Biochemist: Which surface of the target does this binder cover?

Structural biologist: Mainly a helical face of the TnpV protein from Eubacteriales, where hydrophobic and charged side chains mingle. The 63-residue minibinder lays its first helix along that face, while its second reaches residues nearer the target's N-terminus. Every structure and outcome here is a computer prediction, with no laboratory measurement behind it.

Biochemist: The target sequence is: MKKYITDENTGISYTLVGDVYIPNLVSTDTNYKIGYWCRKHKEYIKQYKPAFYTTLLTQCKLNSYLHDVNVRATEMYDTLVKQLAEQENITEYLKATDMMLWVQKMNNILNRAREIVYNEFVIEYCNNL

The starting binder is: SEMLRIVRLIIMVFEIEIDVLEYLLKNDKKMSKAKRQKNKEDLRDDRATLAIYKKAEKVLAAQ

Here is the predicted structure of the unmutated complex.
């Protein structure tokens, strides 16, 4: 069995772990074919950067570009959630003793991380290439 | 291994999101009908995805 495969219809890459293939990065949206971050970036560049979008499409590089966006955005999101939780000293003790406060703090962190990643990888990414 | 570290980070974040969704669905009585349905769908999808990554973690940890 191949260690690495790509679904040619979706452009999503998978890594073999034991007898299962896992996506290299997992989208939490229902868009099985394109991850959340790359779908939002695709929408953005179609609307606001149409020459760039058309160039990627005609060069057959759109899927590899969007895959890279999704990989990098997901890594940043997960890392930010971990880092912000550590910085704010949000612990399993807090979860066990005050679940409501734990949820309020974690939901705030999740929303803040999403906003940072959206700005960095949906809006600004192609401006920084 | 680096793959095991990445899988564990993914698991941690999915567990956080699931715990938040479970609490809100149980305790937020002001949640709109549309938001409640979206949160239920997200929870189902997150649980299915977490199961896949937990299986992968077990395999990687045994290596």

Call the best design so far the parent. What does E17D do to it?

Structural biologist: The modelled interface deteriorates sharply. Glu17, on the binder's first helix, hydrogen-bonds to target Tyr77, rests against Leu110 and forms a salt bridge with Arg114. With aspartate, the binder cannot be placed reliably. The charge is unchanged, so the shorter reach is probably responsible.

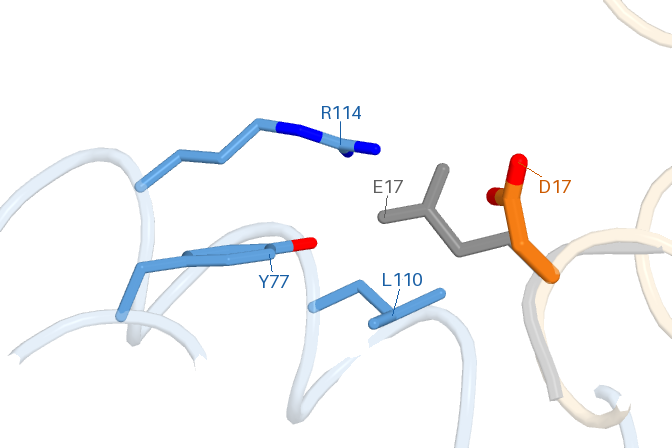
E17D is overlaid on the parent's pose, with the old side chain gray, the new one orange, and target Tyr77, Leu110 and Arg114 blue. Only one of the repeated predictions is pictured each time, with dashes for its possible hydrogen bonds; a bond that most other predictions lack is treated as absent in the text.

Biochemist: What about I6K?

Structural biologist: Predicted affinity is higher, and this becomes the parent. Ile6 in the first helix has no consistent partner, whereas lysine just grazes target Glu75. A positive charge near that carboxylate plausibly helps.

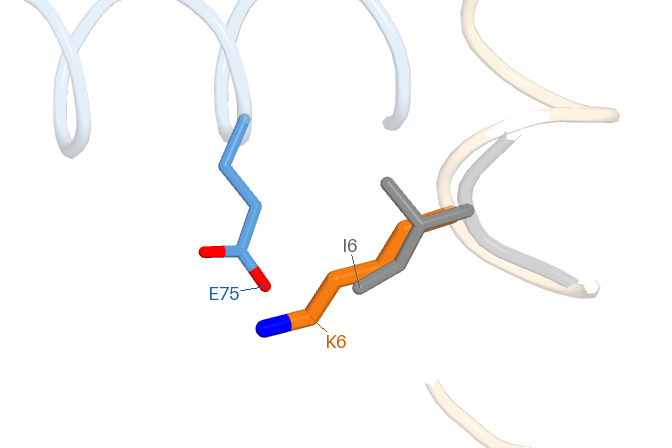
I6K is shown with target Glu75.

Biochemist: And T49G, in the second helix?

Structural biologist: The predicted effect is positive, so the swap is kept. Neither threonine nor glycine makes a lasting contact with the target, which leaves the gain unexplained.

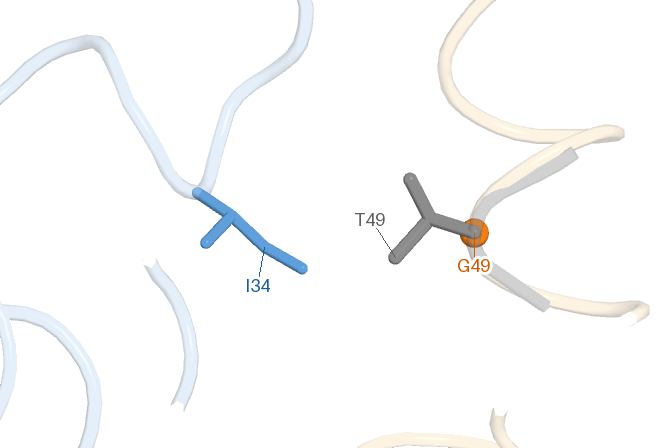
T49G is shown with target Ile34.

Biochemist: How does G49W+Y53W fare?

Structural biologist: It is expected to reduce affinity greatly. In the parent, binder Tyr53 lies against target Ile22 and Gly49 has no regular partner. With both tryptophans, no dependable complex emerges. Crowding is plausible, though neither swap can be blamed individually.

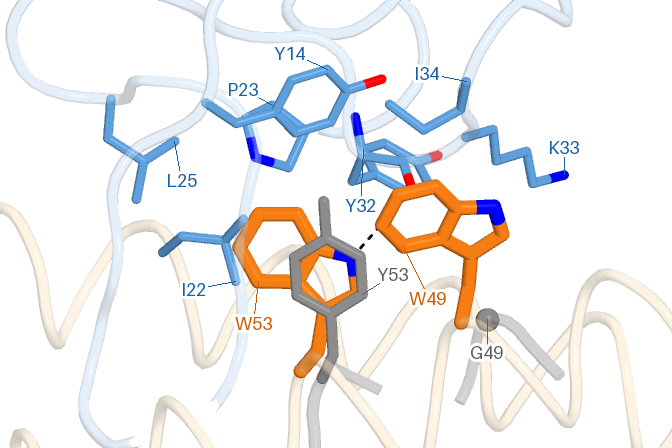
G49W+Y53W appears among target residues including Ile22, Leu25, Tyr32 and Ile34.

Biochemist: What happens with Y23S?

Structural biologist: Predicted affinity is much lower. Tyr23 on the first helix covers target Met99, Met100 and Val103, and with serine the binder's placement becomes uncertain. A small polar side chain presumably cannot replace a ring on that hydrophobic patch.

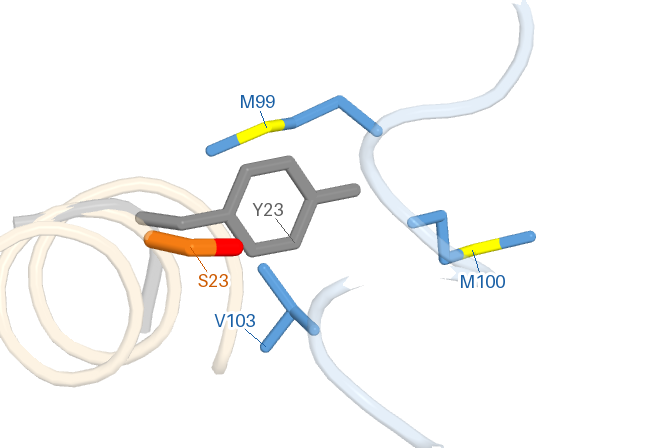
Y23S is overlaid on the parent's pose beside target Met99, Met100 and Val103.

Biochemist: And Y53F?

Structural biologist: The predicted effect is neutral, and the parent stays. The binder shifts, with Phe53 meeting target Pro23 and Ile34 instead of Ile22. The tyrosine hydroxyl therefore seems dispensable.

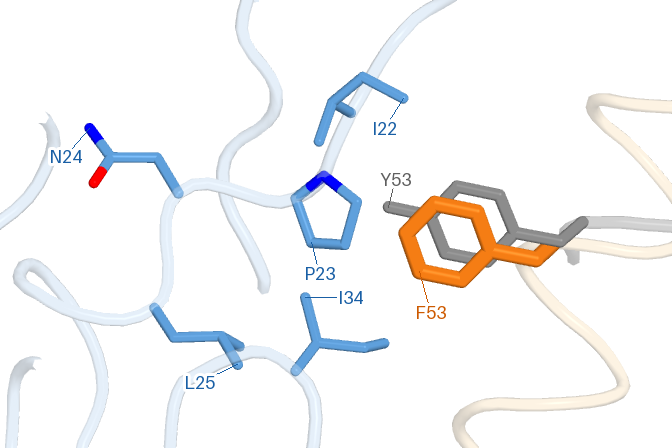
Y53F is shown with target residues including Ile22, Pro23 and Ile34.

Biochemist: What does I10W do?

Structural biologist: Its predicted effect is strongly negative. Ile10 on the first helix only brushes target Asp78, yet tryptophan leaves no convincing bound arrangement. A large, rigid ring may fit poorly beside that acidic residue.

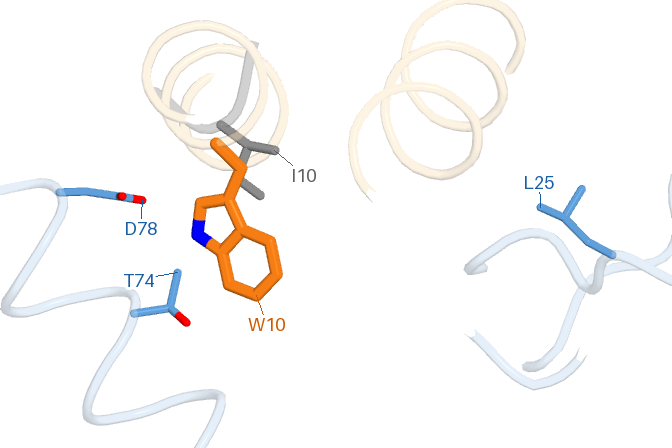
I10W appears with target Leu25, Thr74 and Asp78.

Biochemist: How about I16K+Y23D?

Structural biologist: The modelled interface deteriorates severely. Binder Ile16 normally nestles against target Trp102, Met106 and Leu110, while binder Tyr23 covers the neighbouring methionine-rich patch. This design has no reliable placement, probably because charges are costly to bury against hydrophobic surfaces, but the pair doesn't reveal each swap's share.

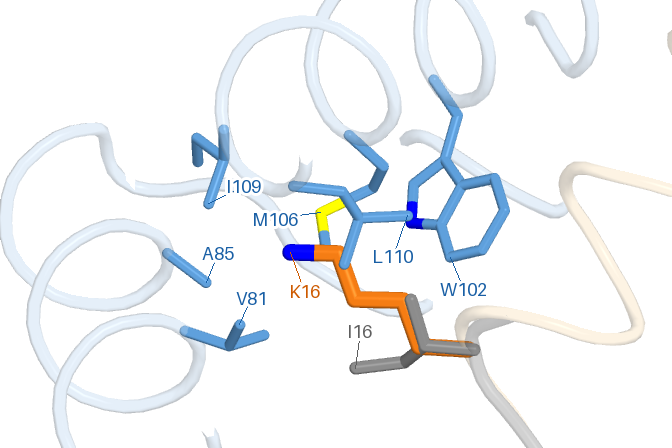
I16K is overlaid on the parent's pose among target residues including Trp102, Met106 and Leu110.

Biochemist: What comes of E17P?

Structural biologist: Predicted affinity is far lower. This parent's Glu17 hydrogen-bonds to target Tyr77 and leans on both it and Leu110. With proline, the prediction cannot settle on a complex. Proline lacks the carboxylate and a backbone amide hydrogen, so it may both lose that bond and distort the helix.

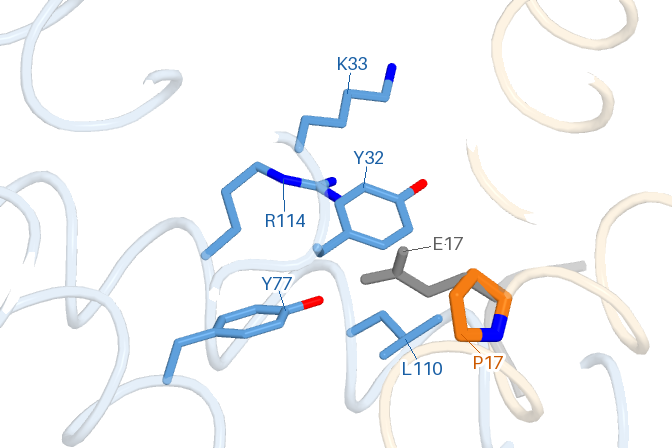
E17P is shown with target residues including Tyr77, Leu110 and Arg114.

Biochemist: And Y53L?

Structural biologist: That is expected to reduce affinity. The binder moves, its Leu53 meets target Leu25 instead of Ile22, and its Ala56 also loses target Ile22. Phenylalanine shifts the binder without penalty, so a ring of that size may matter more than the exact placement.

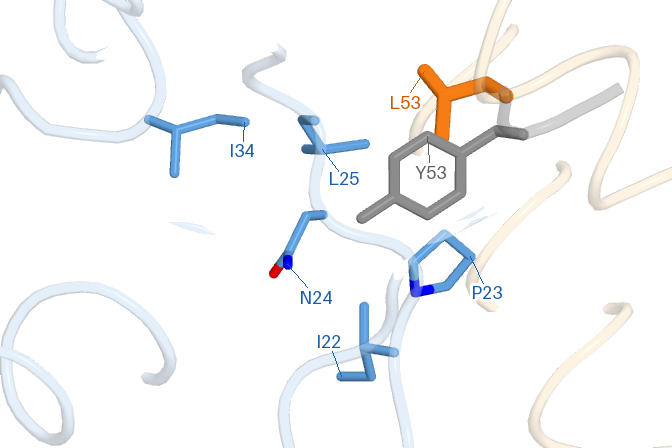
Y53L appears with target residues including Ile22 and Leu25.

Biochemist: What is the result of E41D?

Structural biologist: Predicted affinity is essentially unchanged, and the swap isn't kept. This second-helix position has no steady target partner with either acidic side chain.

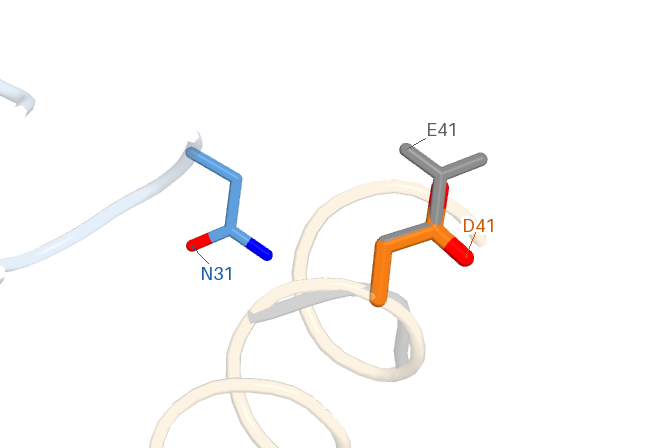
E41D is shown with target Asn31.

Biochemist: And D42E, next door?

Structural biologist: The modelled interface holds level, so the parent stands. Unlike aspartate, binder Glu42 reaches target Lys33, and binder Lys6 gains a salt bridge with target Glu75. Added contacts do not always bring a predicted benefit.

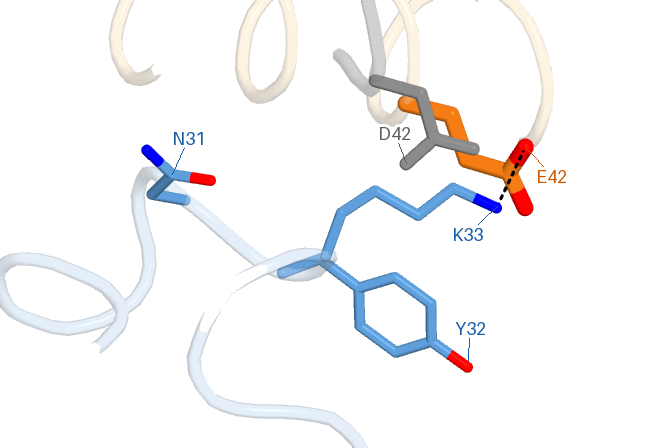
D42E appears with target Asn31, Tyr32 and Lys33.

Biochemist: How does I10Y compare with the parent?

Structural biologist: It is expected to reduce affinity substantially. Binder Tyr10 presses against target Asp78, which isoleucine merely skims, and binder Lys6 pairs with target Glu75. However, binder Ile16 loses target Trp102. Accommodating the ring may disturb packing farther along the helix.

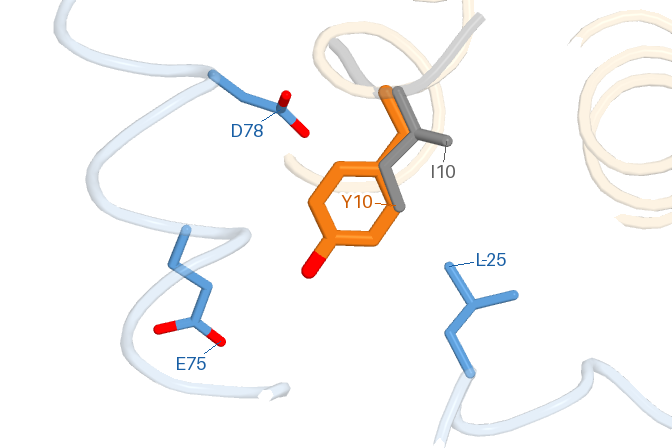
I10Y is shown with target Leu25, Glu75 and Asp78.

Biochemist: What about I16K alone?

Structural biologist: The predicted effect is heavily negative. Binder position 16 gives up target Trp102, Met106 and Leu110 for a glancing touch on Asp78. The binder shifts, and its Ala56 and Val59 lose target Ile22 and Val17, respectively. This swap does damage even without Y23D, probably because the hydrophobic patch cannot accommodate a charge.

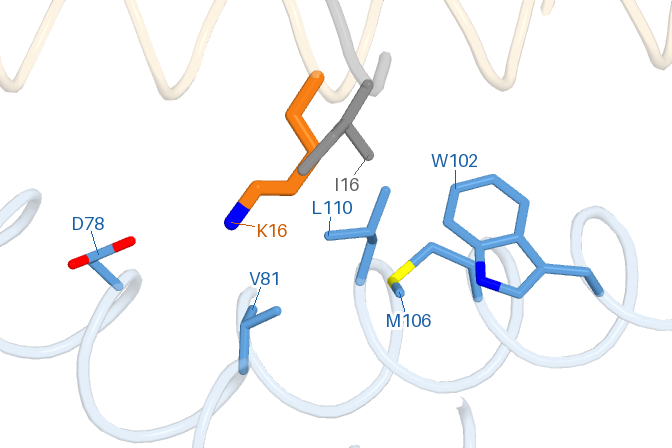
I16K appears with target Asp78, Val81, Trp102, Met106 and Leu110.

Biochemist: What happens with I10R+D42Y?

Structural biologist: The modelled interface improves, and both swaps enter the parent. Binder Arg10 lies against target Thr74 and Asp78, turning a faint contact with the latter into a salt bridge. Binder Tyr42 meets target Tyr32, where aspartate has no stable partner, and binder Lys6 pairs with target Glu75. A flexible cation plausibly suits this acidic stretch better than a ring does, but neither swap appears alone, so the credit stays with the pair.

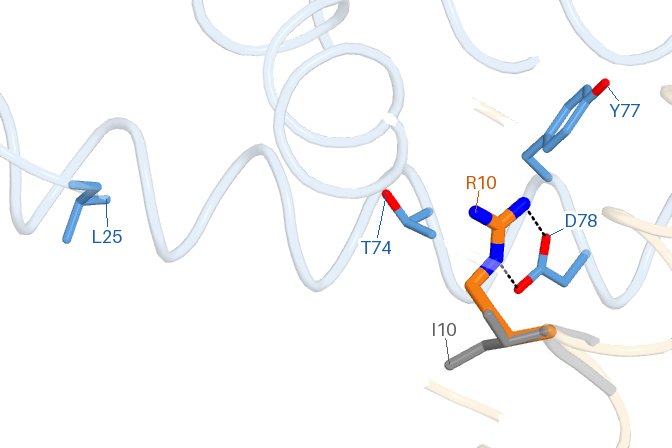
I10R is shown with target Leu25, Thr74, Tyr77 and Asp78.

Biochemist: And D19E+L24I?

Structural biologist: Predicted affinity stays about the same, and neither first-helix swap is kept. Like aspartate, binder Glu19 forms a salt bridge with target Lys95 and touches Trp102. Binder Ile24 meets target Val103 more lightly than leucine does. Both swaps preserve side-chain character, which may explain the tolerance.

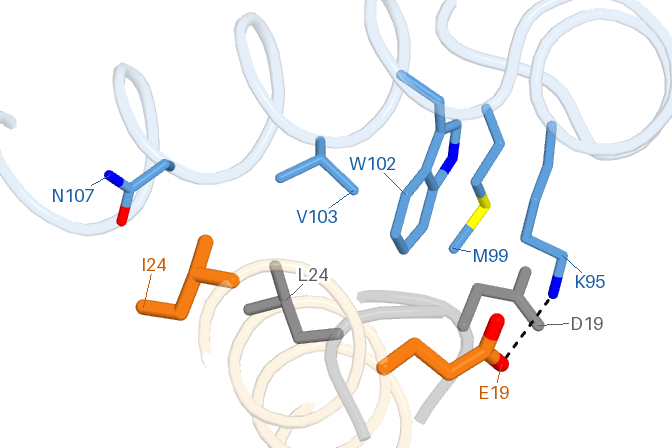
D19E+L24I appears with target residues including Lys95, Trp102 and Val103.

Biochemist: How does K6H+V20L fare?

Structural biologist: The predicted effect is negative, so the parent remains. Binder His6 touches target Leu25 and replaces the salt bridge to Glu75 with a hydrogen bond. Binder Leu20 keeps valine's contact with target Asn107 but trades Trp102 for Val103. Along the same helix, binder Glu17, Asp19 and Leu24 lose their packing against target Leu110, Lys95 and Val103, respectively. Weaker charge pairing, extra bulk or both could be responsible.

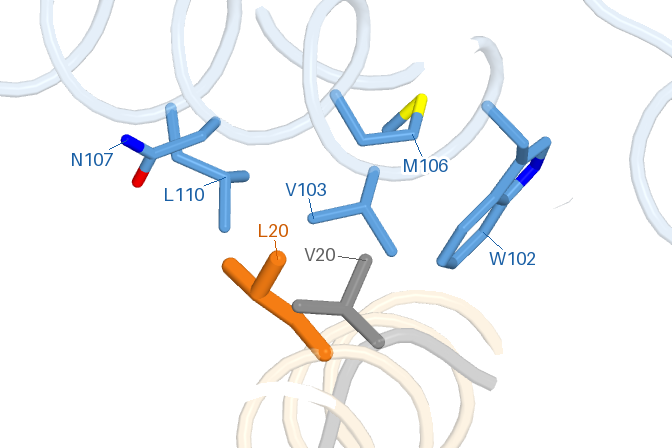
V20L is shown with target Trp102, Val103, Met106, Asn107 and Leu110.

Biochemist: Which design is best overall?

Structural biologist: The one carrying I6K+I10R+D42Y+T49G, whose predicted affinity is far higher than the starting binder's. Its sequence is: SEMLRKVRLRIMVFEIEIDVLEYLLKNDKKMSKAKRQKNKEYLRDDRAGLAIYKKAEKVLAAQ

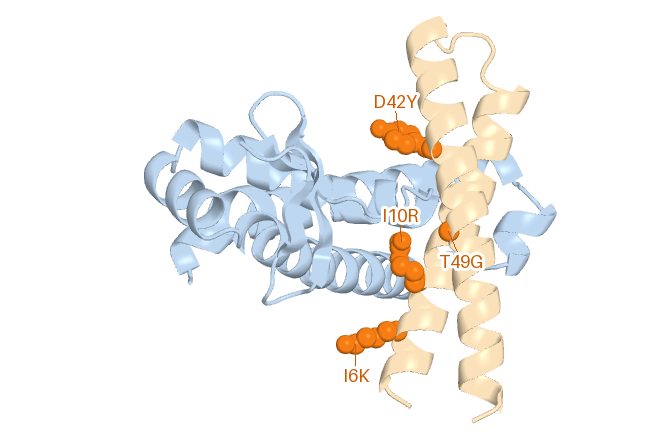
The final complex has the target in pale blue and the binder in pale orange, with side chains that differ from the start as orange spheres.

Biochemist: What does this target want from a binder?

Structural biologist: The predictions favor a first helix with a hydrophobic face bordered by matching charges. Binder Ile16 supplies a nonpolar side chain against target Met106 and Leu110, and binder Tyr23 a broad ring over target Met99, Met100 and Val103. The binder's Leu9, Met12, Val13, Val20 and Leu24 complete that face.

For charges, they favor glutamate at binder position 17, long enough to reach target Tyr77 and Arg114, and an acidic residue at 19 facing target Lys95. Binder Lys6 and Arg10 complement target Glu75 and Asp78, although the arginine is supported only together with binder Tyr42. On the second helix, they favor glycine at 49 and tyrosine or phenylalanine at 53.

In the binder, they argue against aromatic rings at 10, lysine at 16, aspartate or proline at 17, a small polar residue at 23, leucine at 53, and the combinations G49W+Y53W and K6H+V20L.